# Shaping a nanobody against an immunity protein domain

A glutamine on the target's first helix sits at the centre of this binding site, ringed by hydrogen-bonding partners from a 120-residue nanobody. The target is an Immunity protein 35 domain-containing protein from Chitinophagaceae, possibly just one domain of it. Every structure and every change in binding described here is computed, not measured.

Target sequence: MLNFEQAKVIALSKLKEIENEAKIRLAFFENDTLSFDYGWVFFYQSEEFVKTGDTQNMIGGNAPILIDKYDGNIYLTGTRKDIKEYVKIYSEFKKTWLS

Starting nanobody: EVQLVESGGGLVQAGGSLRLSCAASGFNLEVLVQTWYRQAPGKEREWVAAITPDGVTDYADSVKGRFTISRDNSKNTVYLQMNSLKPEDTAVYYCNVVANHRGSPTKQYWGQGTQVTVSS

Numbering runs sequentially along each chain, with no antibody scheme. That central glutamine is the target's Gln6, initially hydrogen-bonded to the binder's Tyr37, Asn96 and Gln108. The binder's CDR1 and CDR2 loops cover more of the same helix, while CDR3 reaches the target's N-terminus and its loop around Tyr70. Each trial makes swaps in the binder, starting from the best design so far, called the parent.

## The binder's three loops

Does swapping valine 31 to isoleucine and threonine 106 to alanine make the binder stickier? No, it is predicted to be far less sticky, with no reliable docking. Val31 in CDR1 has no lasting target contact, but Thr106 in CDR3 hydrogen-bonds to the backbone of the target's Met1 and Tyr70. Alanine has no hydroxyl to offer, a plausible cause, though the swaps are not tested separately.

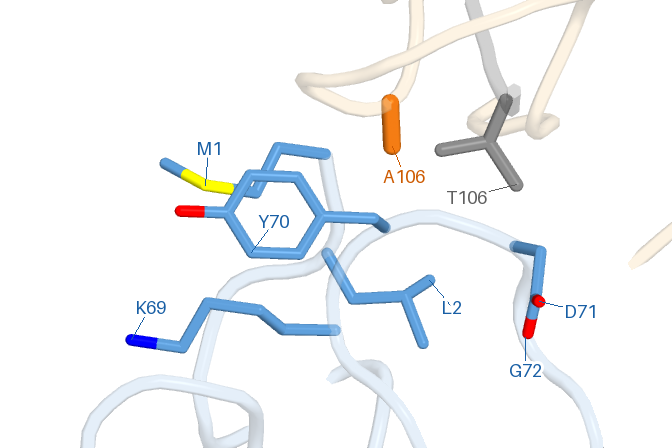
Threonine 106 to alanine, laid onto the parent's pose near target Met1, Tyr70 and Asp71, with the old side chain gray, the new one orange and target residues blue. Dashes in these pictures mark polar contacts in a single prediction; the text counts only contacts that most of the models share.

With threonine 35 to arginine and valine 56 to leucine, is the binder a weaker or stronger partner? Much weaker, the prediction suggests, and its position becomes uncertain. Thr35 in CDR1 only grazes the target's Gln6, while Val56 in CDR2 rests against target Leu12, Ser13 and Lys16. Both replacements are larger, and either might crowd the helix.

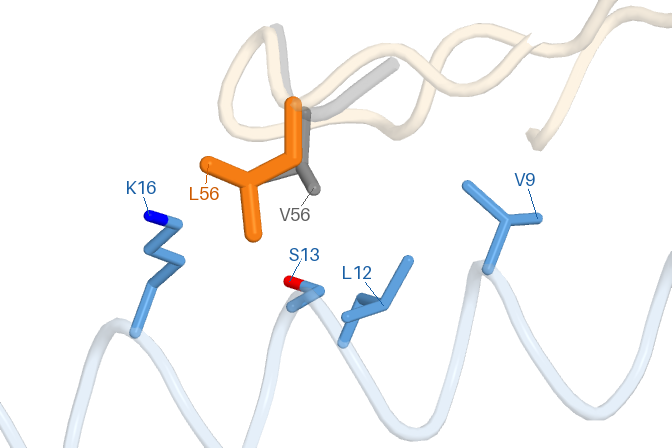
Valine 56 to leucine, overlaid on the parent's pose beside target Leu12, Ser13 and Lys16.

Does leucine 29 to glycine improve or worsen binding? It improves predicted binding, and this variant becomes the parent. Neither residue keeps up a contact with the target, so the contacts do not explain the gain. Glycine may let CDR1 adopt a more suitable shape.

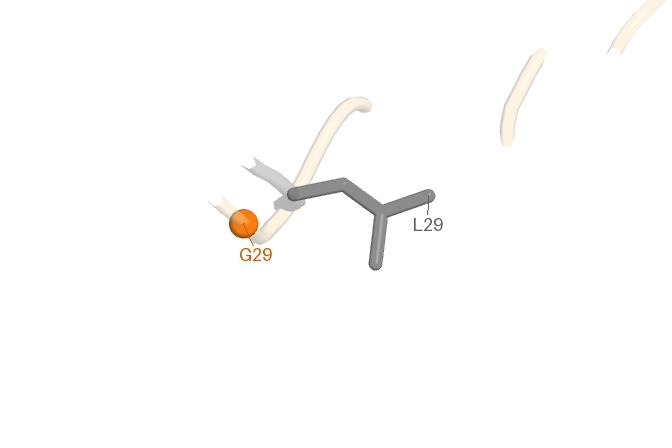
Leucine 29 to glycine, with no target residue near enough to draw.

## Along the target's first helix

Does a variant with threonine 52 to isoleucine and aspartate 54 to glutamate outperform the parent? No, its computed binding falls far short. In CDR2, Ile52 still meets the target's Val9 but leaves Ser13, and the longer Glu54 loses aspartate's hydrogen bond to that serine. The binder's Val33 also loses target Ile10, and Asn100 its bond to target Asp71, although Thr106 gains a backbone bond with Met1. Short polar side chains seem better matched to Ser13.

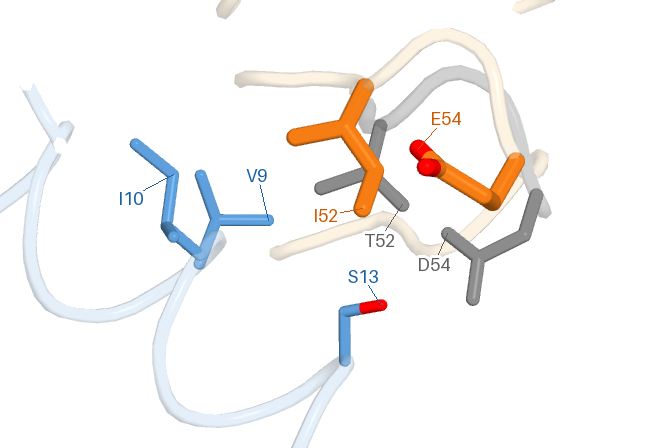
Threonine 52 to isoleucine and aspartate 54 to glutamate, with target Val9, Ile10 and Ser13.

Do valine 33 to glutamine and threonine 35 to serine make the binder stickier? No, it is expected to be less sticky. Val33 in CDR1 lies against the target's Gln6, Val9 and Ile10. Glutamine adds a hydrogen bond to the Gln6 backbone but gives up Ile10, while Ser35 loses threonine's faint touch on Gln6. The new bond may be poor payment for nonpolar contact.

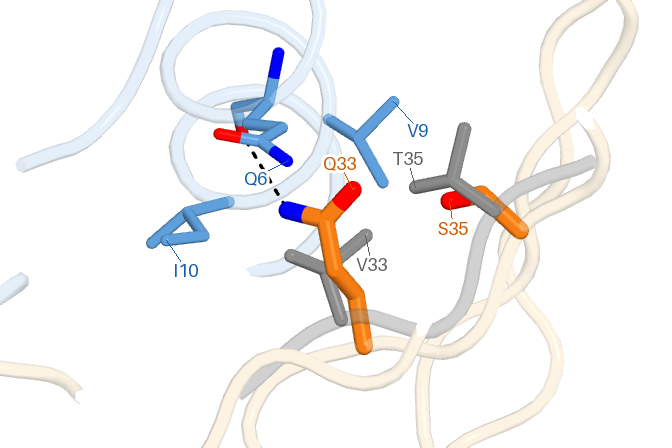
Valine 33 to glutamine and threonine 35 to serine, facing target Gln6, Val9 and Ile10.

Is the variant with aspartate 58 to methionine and threonine 106 to serine a weaker or stronger partner? Far weaker, as modelled. Met58 in CDR2 touches the target's Glu5, Lys8 and Val9, but being uncharged it cannot keep aspartate's salt bridge with Lys8. Ser106 holds target Tyr70 but drops the bond to Met1. The binder's Tyr37 and Val56 also lose their links to target Gln6 and Lys16, respectively, so the losses are widely spread.

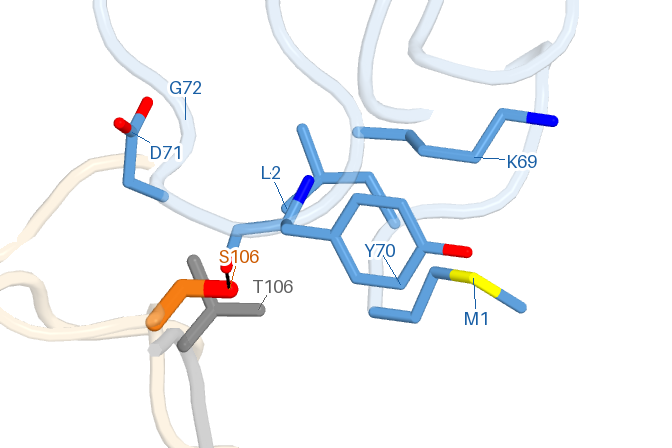
Threonine 106 to serine, beside target Met1, Tyr70 and Asp71.

## The Asp71 loop and the helix beside it

Is binding improved or worsened by serine 104 to threonine with threonine 106 to tryptophan? The prediction worsens greatly, leaving no dependable model of the complex. Ser104 in CDR3 has no regular target contact. Thr106, however, fits between the target's N-terminus and its Tyr70 loop, where a bulky indole probably lacks room and could not reproduce the hydroxyl's bonds.

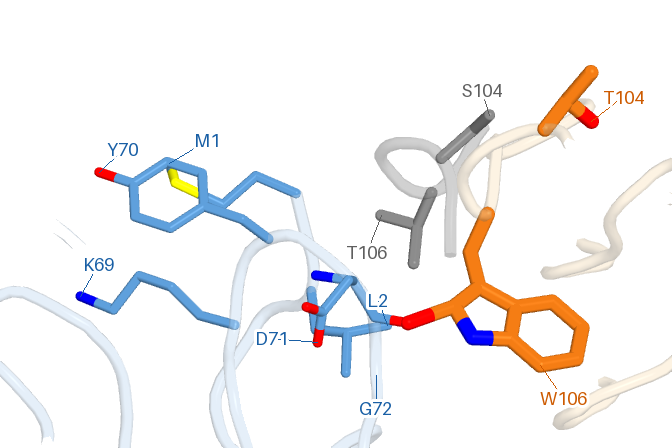
Threonine 106 to tryptophan and serine 104 to threonine, with target Met1, Tyr70 and Asp71.

Does the leucine 32 to isoleucine variant outperform the parent? No, it is predicted to underperform. This CDR1 position goes from brushing the target's Ile10, Asp71 and Gly72 to resting firmly on Ile10. Yet the binder's Val33 loses target Val9, Val98 loses target Gln6, and Gln108 no longer hydrogen-bonds to Gln6. Branching closer to the backbone may shift the binder, gaining locally at its neighbours' expense.

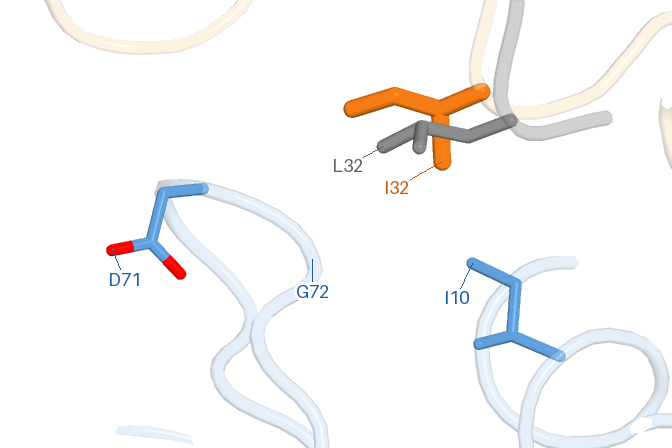
Leucine 32 to isoleucine, near target Ile10, Asp71 and Gly72.

Does threonine 52 to histidine make the binder stickier? No, the model makes it much less sticky and cannot place it with confidence. This lone swap shows that position 52 is sensitive in its own right. Threonine sits against the target's Val9 and Ser13, in a space that is probably too tight for a ring.

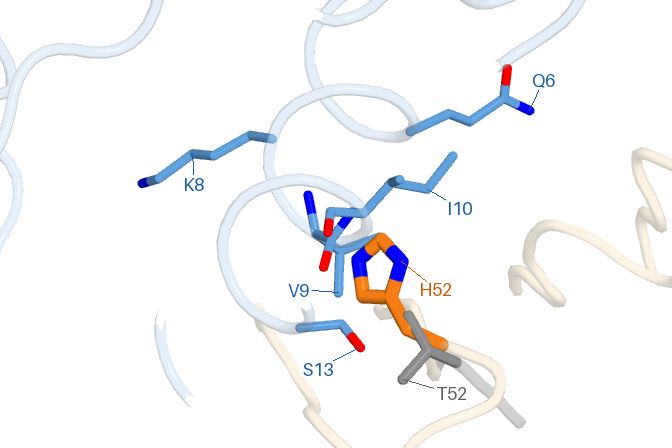
Threonine 52 to histidine, superimposed on the parent's pose near target Val9 and Ser13.

## Around Gln6 and across the helix face

Do asparagine 100 to arginine and glutamine 108 to asparagine give a weaker or stronger partner? A stronger one in the prediction, and both CDR3 swaps pass into the parent. Arg100 keeps the hydrogen bond to the target's Asp71 backbone and also reaches Asn73. The shorter Asn108 retains the bonds to target Met1 and Gln6. Meanwhile the binder's Thr106 gains a backbone bond with Met1, and Tyr37 loses its bond to Gln6. Arginine's reach and a closer fit at the N-terminus could each contribute.

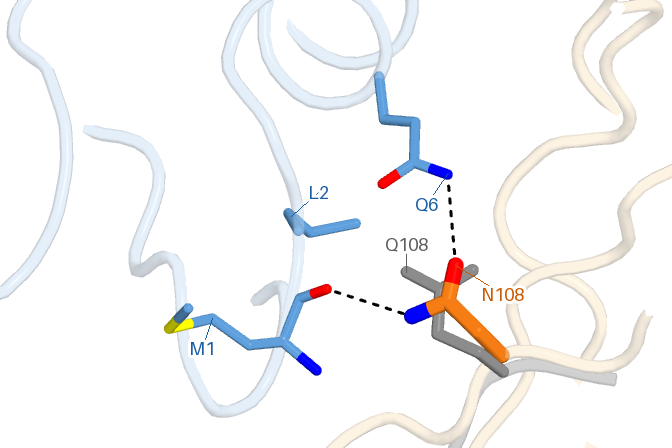
Glutamine 108 to asparagine, next to target Met1, Leu2 and Gln6.

Does threonine 35 to glutamine improve or worsen binding? Neither: the computed effect looks neutral, and the parent stays. The longer side chain settles against the target's Gln6, which threonine only skims, and the binder's Thr106 picks up target Leu2. Extra contact does not always bring a predicted gain.

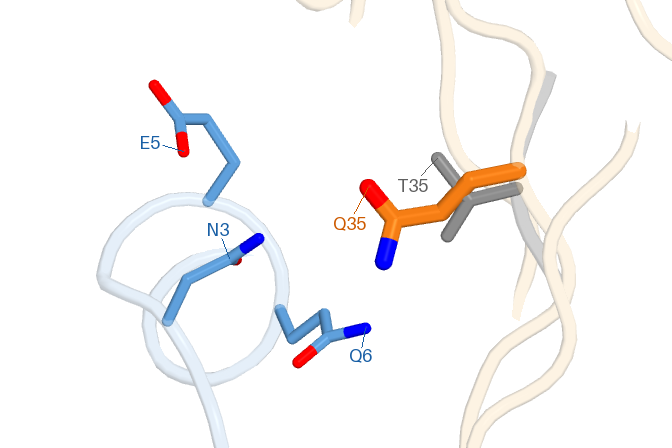
Threonine 35 to glutamine, with target Asn3, Glu5 and Gln6.

Can threonine 52 to phenylalanine with aspartate 58 to methionine outperform the parent? No, predicted binding is far poorer, with no convincing arrangement of the two proteins. The pair puts another ring where threonine meets the target's Val9 and Ser13, and again removes the charge that pairs with target Lys8. Either could be responsible.

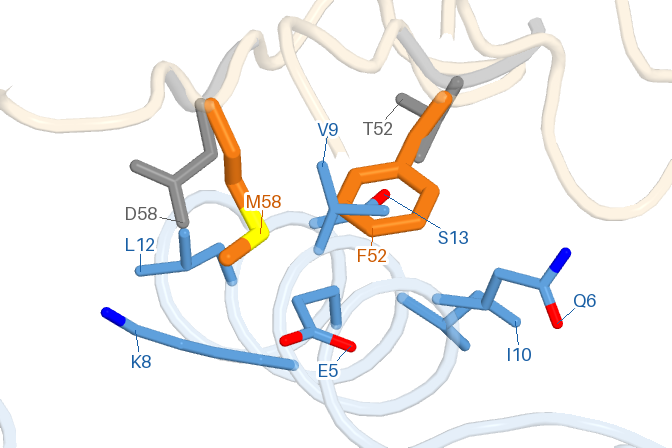
Aspartate 58 to methionine and threonine 52 to phenylalanine, laid onto the parent's pose along target Lys8, Val9, Leu12 and Ser13.

Is the binder stickier with valine 33 to arginine and asparagine 108 to leucine? No, it is modelled as far less sticky and finds no clear seat on the target. Arginine brings a long, charged side chain to the nonpolar patch at the target's Val9 and Ile10. Leucine makes the opposite exchange, removing an amide that bonds to target Met1 and Gln6. Both look like chemical mismatches.

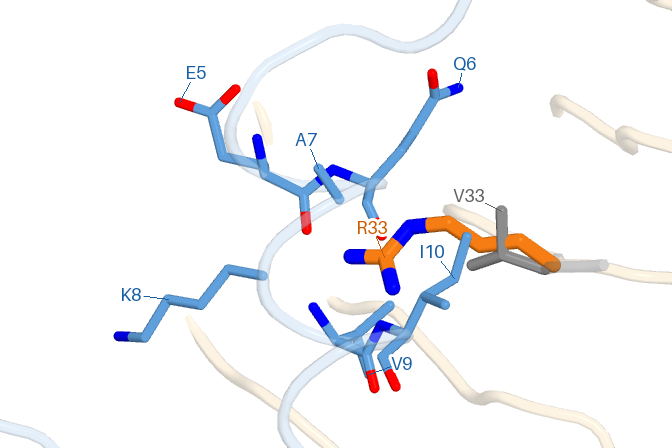
Valine 33 to arginine, overlaid on the parent's pose by target Gln6, Val9 and Ile10.

## CDR3 and the edges of the site

Is the histidine 101 to tyrosine variant a weaker or stronger partner? Apparently neither, going by the prediction, so the swap is not kept. Although position 101 lies in CDR3, neither ring stays in touch with the target, which probably explains the indifference.

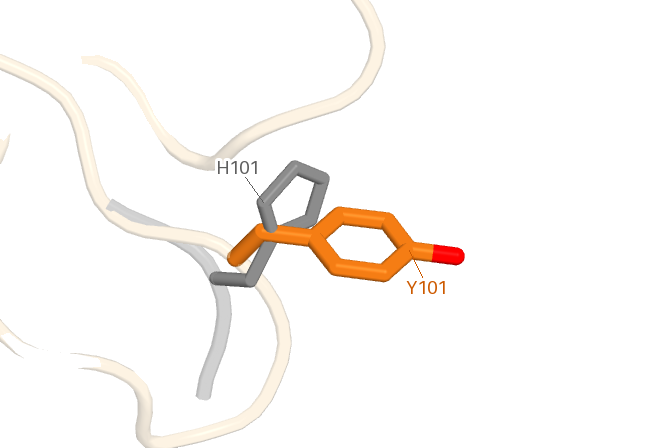
Histidine 101 to tyrosine, with no target residue within drawing range.

Does threonine 106 to serine, this time alone, improve or worsen binding? It worsens predicted binding. Serine keeps the backbone pairing with the target's Met1 and Tyr70, but its side chain bonds only to Tyr70, letting go of Met1. The binder's Tyr37 regains target Gln6, while Val56 loses target Lys16. Threonine's methyl group may hold the hydroxyl in position between the two stretches of target backbone.

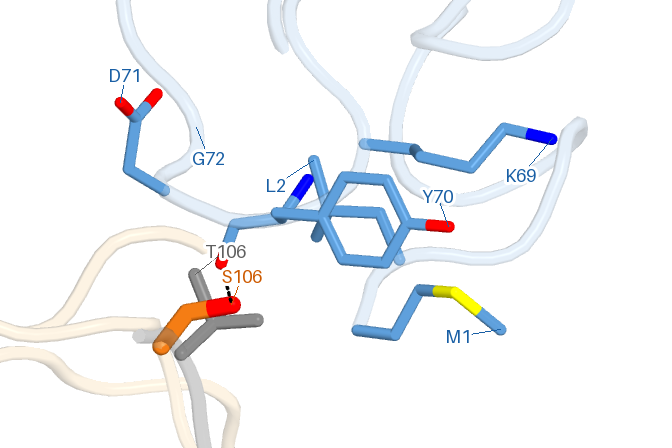
Threonine 106 to serine, among target Met1, Leu2, Tyr70 and Asp71.

Does a binder with aspartate 54 to tyrosine and arginine 100 to leucine outperform the parent? No, it is expected to bind far more poorly, and its placement is unresolved. Tyrosine puts a large ring where a short acid bonds to the target's Ser13. Leucine's side chain cannot hydrogen-bond to target Asp71 or Asn73. Polar anchors are probably lost in both CDR2 and CDR3.

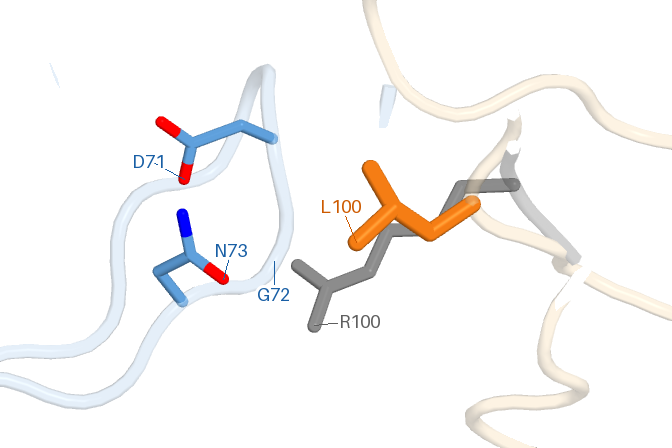
Arginine 100 to leucine, beside target Asp71, Gly72 and Asn73.

Do serine 104 to lysine and proline 105 to leucine make the binder stickier? Yes, it is predicted to be stickier, and both swaps join the parent. Where proline only grazes the target's Tyr70, Leu105 nestles against both Tyr70 and Trp97. Lys104 lightly touches target Asp71, and the binder's Thr106 adds contact with target Leu2. Covering the aromatic patch is the likelier explanation, though lysine's positive charge may help near the aspartate.

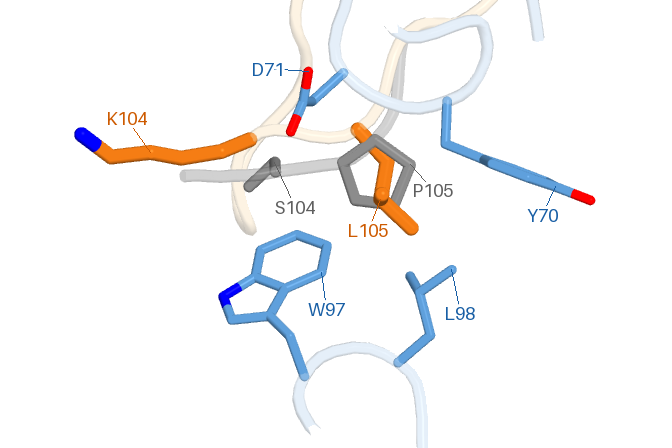
Proline 105 to leucine and serine 104 to lysine, with target Tyr70, Asp71 and Trp97.

Do lysine 104 to glycine and threonine 106 to proline give a weaker or stronger partner? Weaker, according to the model. Pro106 still touches the target's Tyr70 and Asp71, but it has neither a hydroxyl nor a backbone NH, and the position's hydrogen bonds disappear. Gly104 makes no lasting contact, and the binder's Leu105 moves from target Tyr70 and Trp97 to Asp71. Thr106 may therefore help aim its neighbour, although glycine could also loosen the loop.

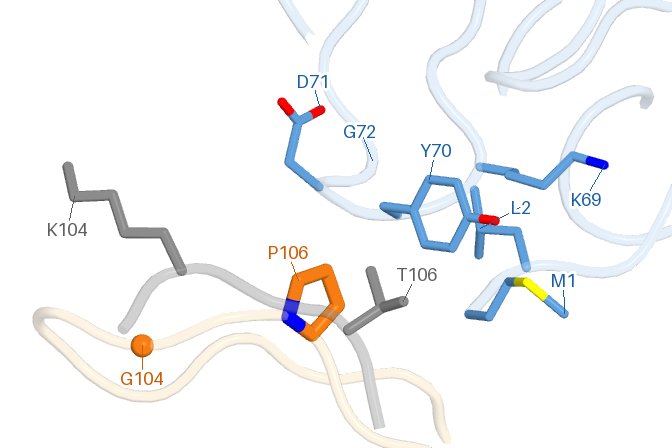
Threonine 106 to proline and lysine 104 to glycine, near target Met1, Tyr70 and Asp71.

## What this target wants from a binder

The best design overall carries Gly29, Arg100, Lys104, Leu105 and Asn108. Its predicted binding is far better than the starting nanobody's, and its interface is modelled with confidence.

Final nanobody: EVQLVESGGGLVQAGGSLRLSCAASGFNGEVLVQTWYRQAPGKEREWVAAITPDGVTDYADSVKGRFTISRDNSKNTVYLQMNSLKPEDTAVYYCNVVARHRGKLTKNYWGQGTQVTVSS

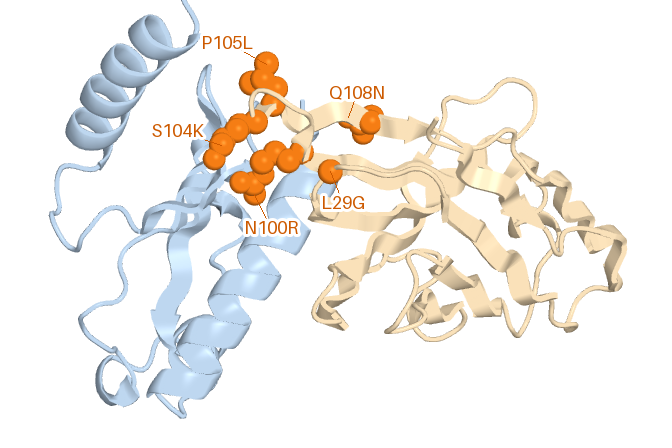
The whole final complex, with the target pale blue, the binder pale orange and the side chains that differ from the start as orange spheres.

Along the target's first helix, the predictions favor compact binder side chains: Val33 against Val9 and Ile10, Thr52 against Val9 and Ser13, and Val56 against Leu12, Ser13 and Lys16. Short acids complete this face, with Asp54 bonding to target Ser13 and Asp58 pairing with target Lys8. The binder's Tyr37, Trp47, Ala50, Asn96 and Val98 also contact the target, but no trial varies them.

In CDR3, the predictions favor threonine at 106, linking the backbone of the target's Met1 and Tyr70, and an amide at 108 for target Met1 and Gln6. They also favor a long hydrogen-bond donor at 100 for target Asp71 and Asn73, and leucine at 105 over target Tyr70 and Trp97, though each arrives with a companion swap. Away from the contacts, glycine is preferred to leucine at binder position 29.

The clearest things to avoid, by these predictions, are histidine at binder position 52, isoleucine at 32 and even serine at 106. Paired swaps also argue against enlarging the other CDR2 contacts, putting long polar side chains at 33, or replacing the polar anchors at 58, 100 and 108 with nonpolar ones.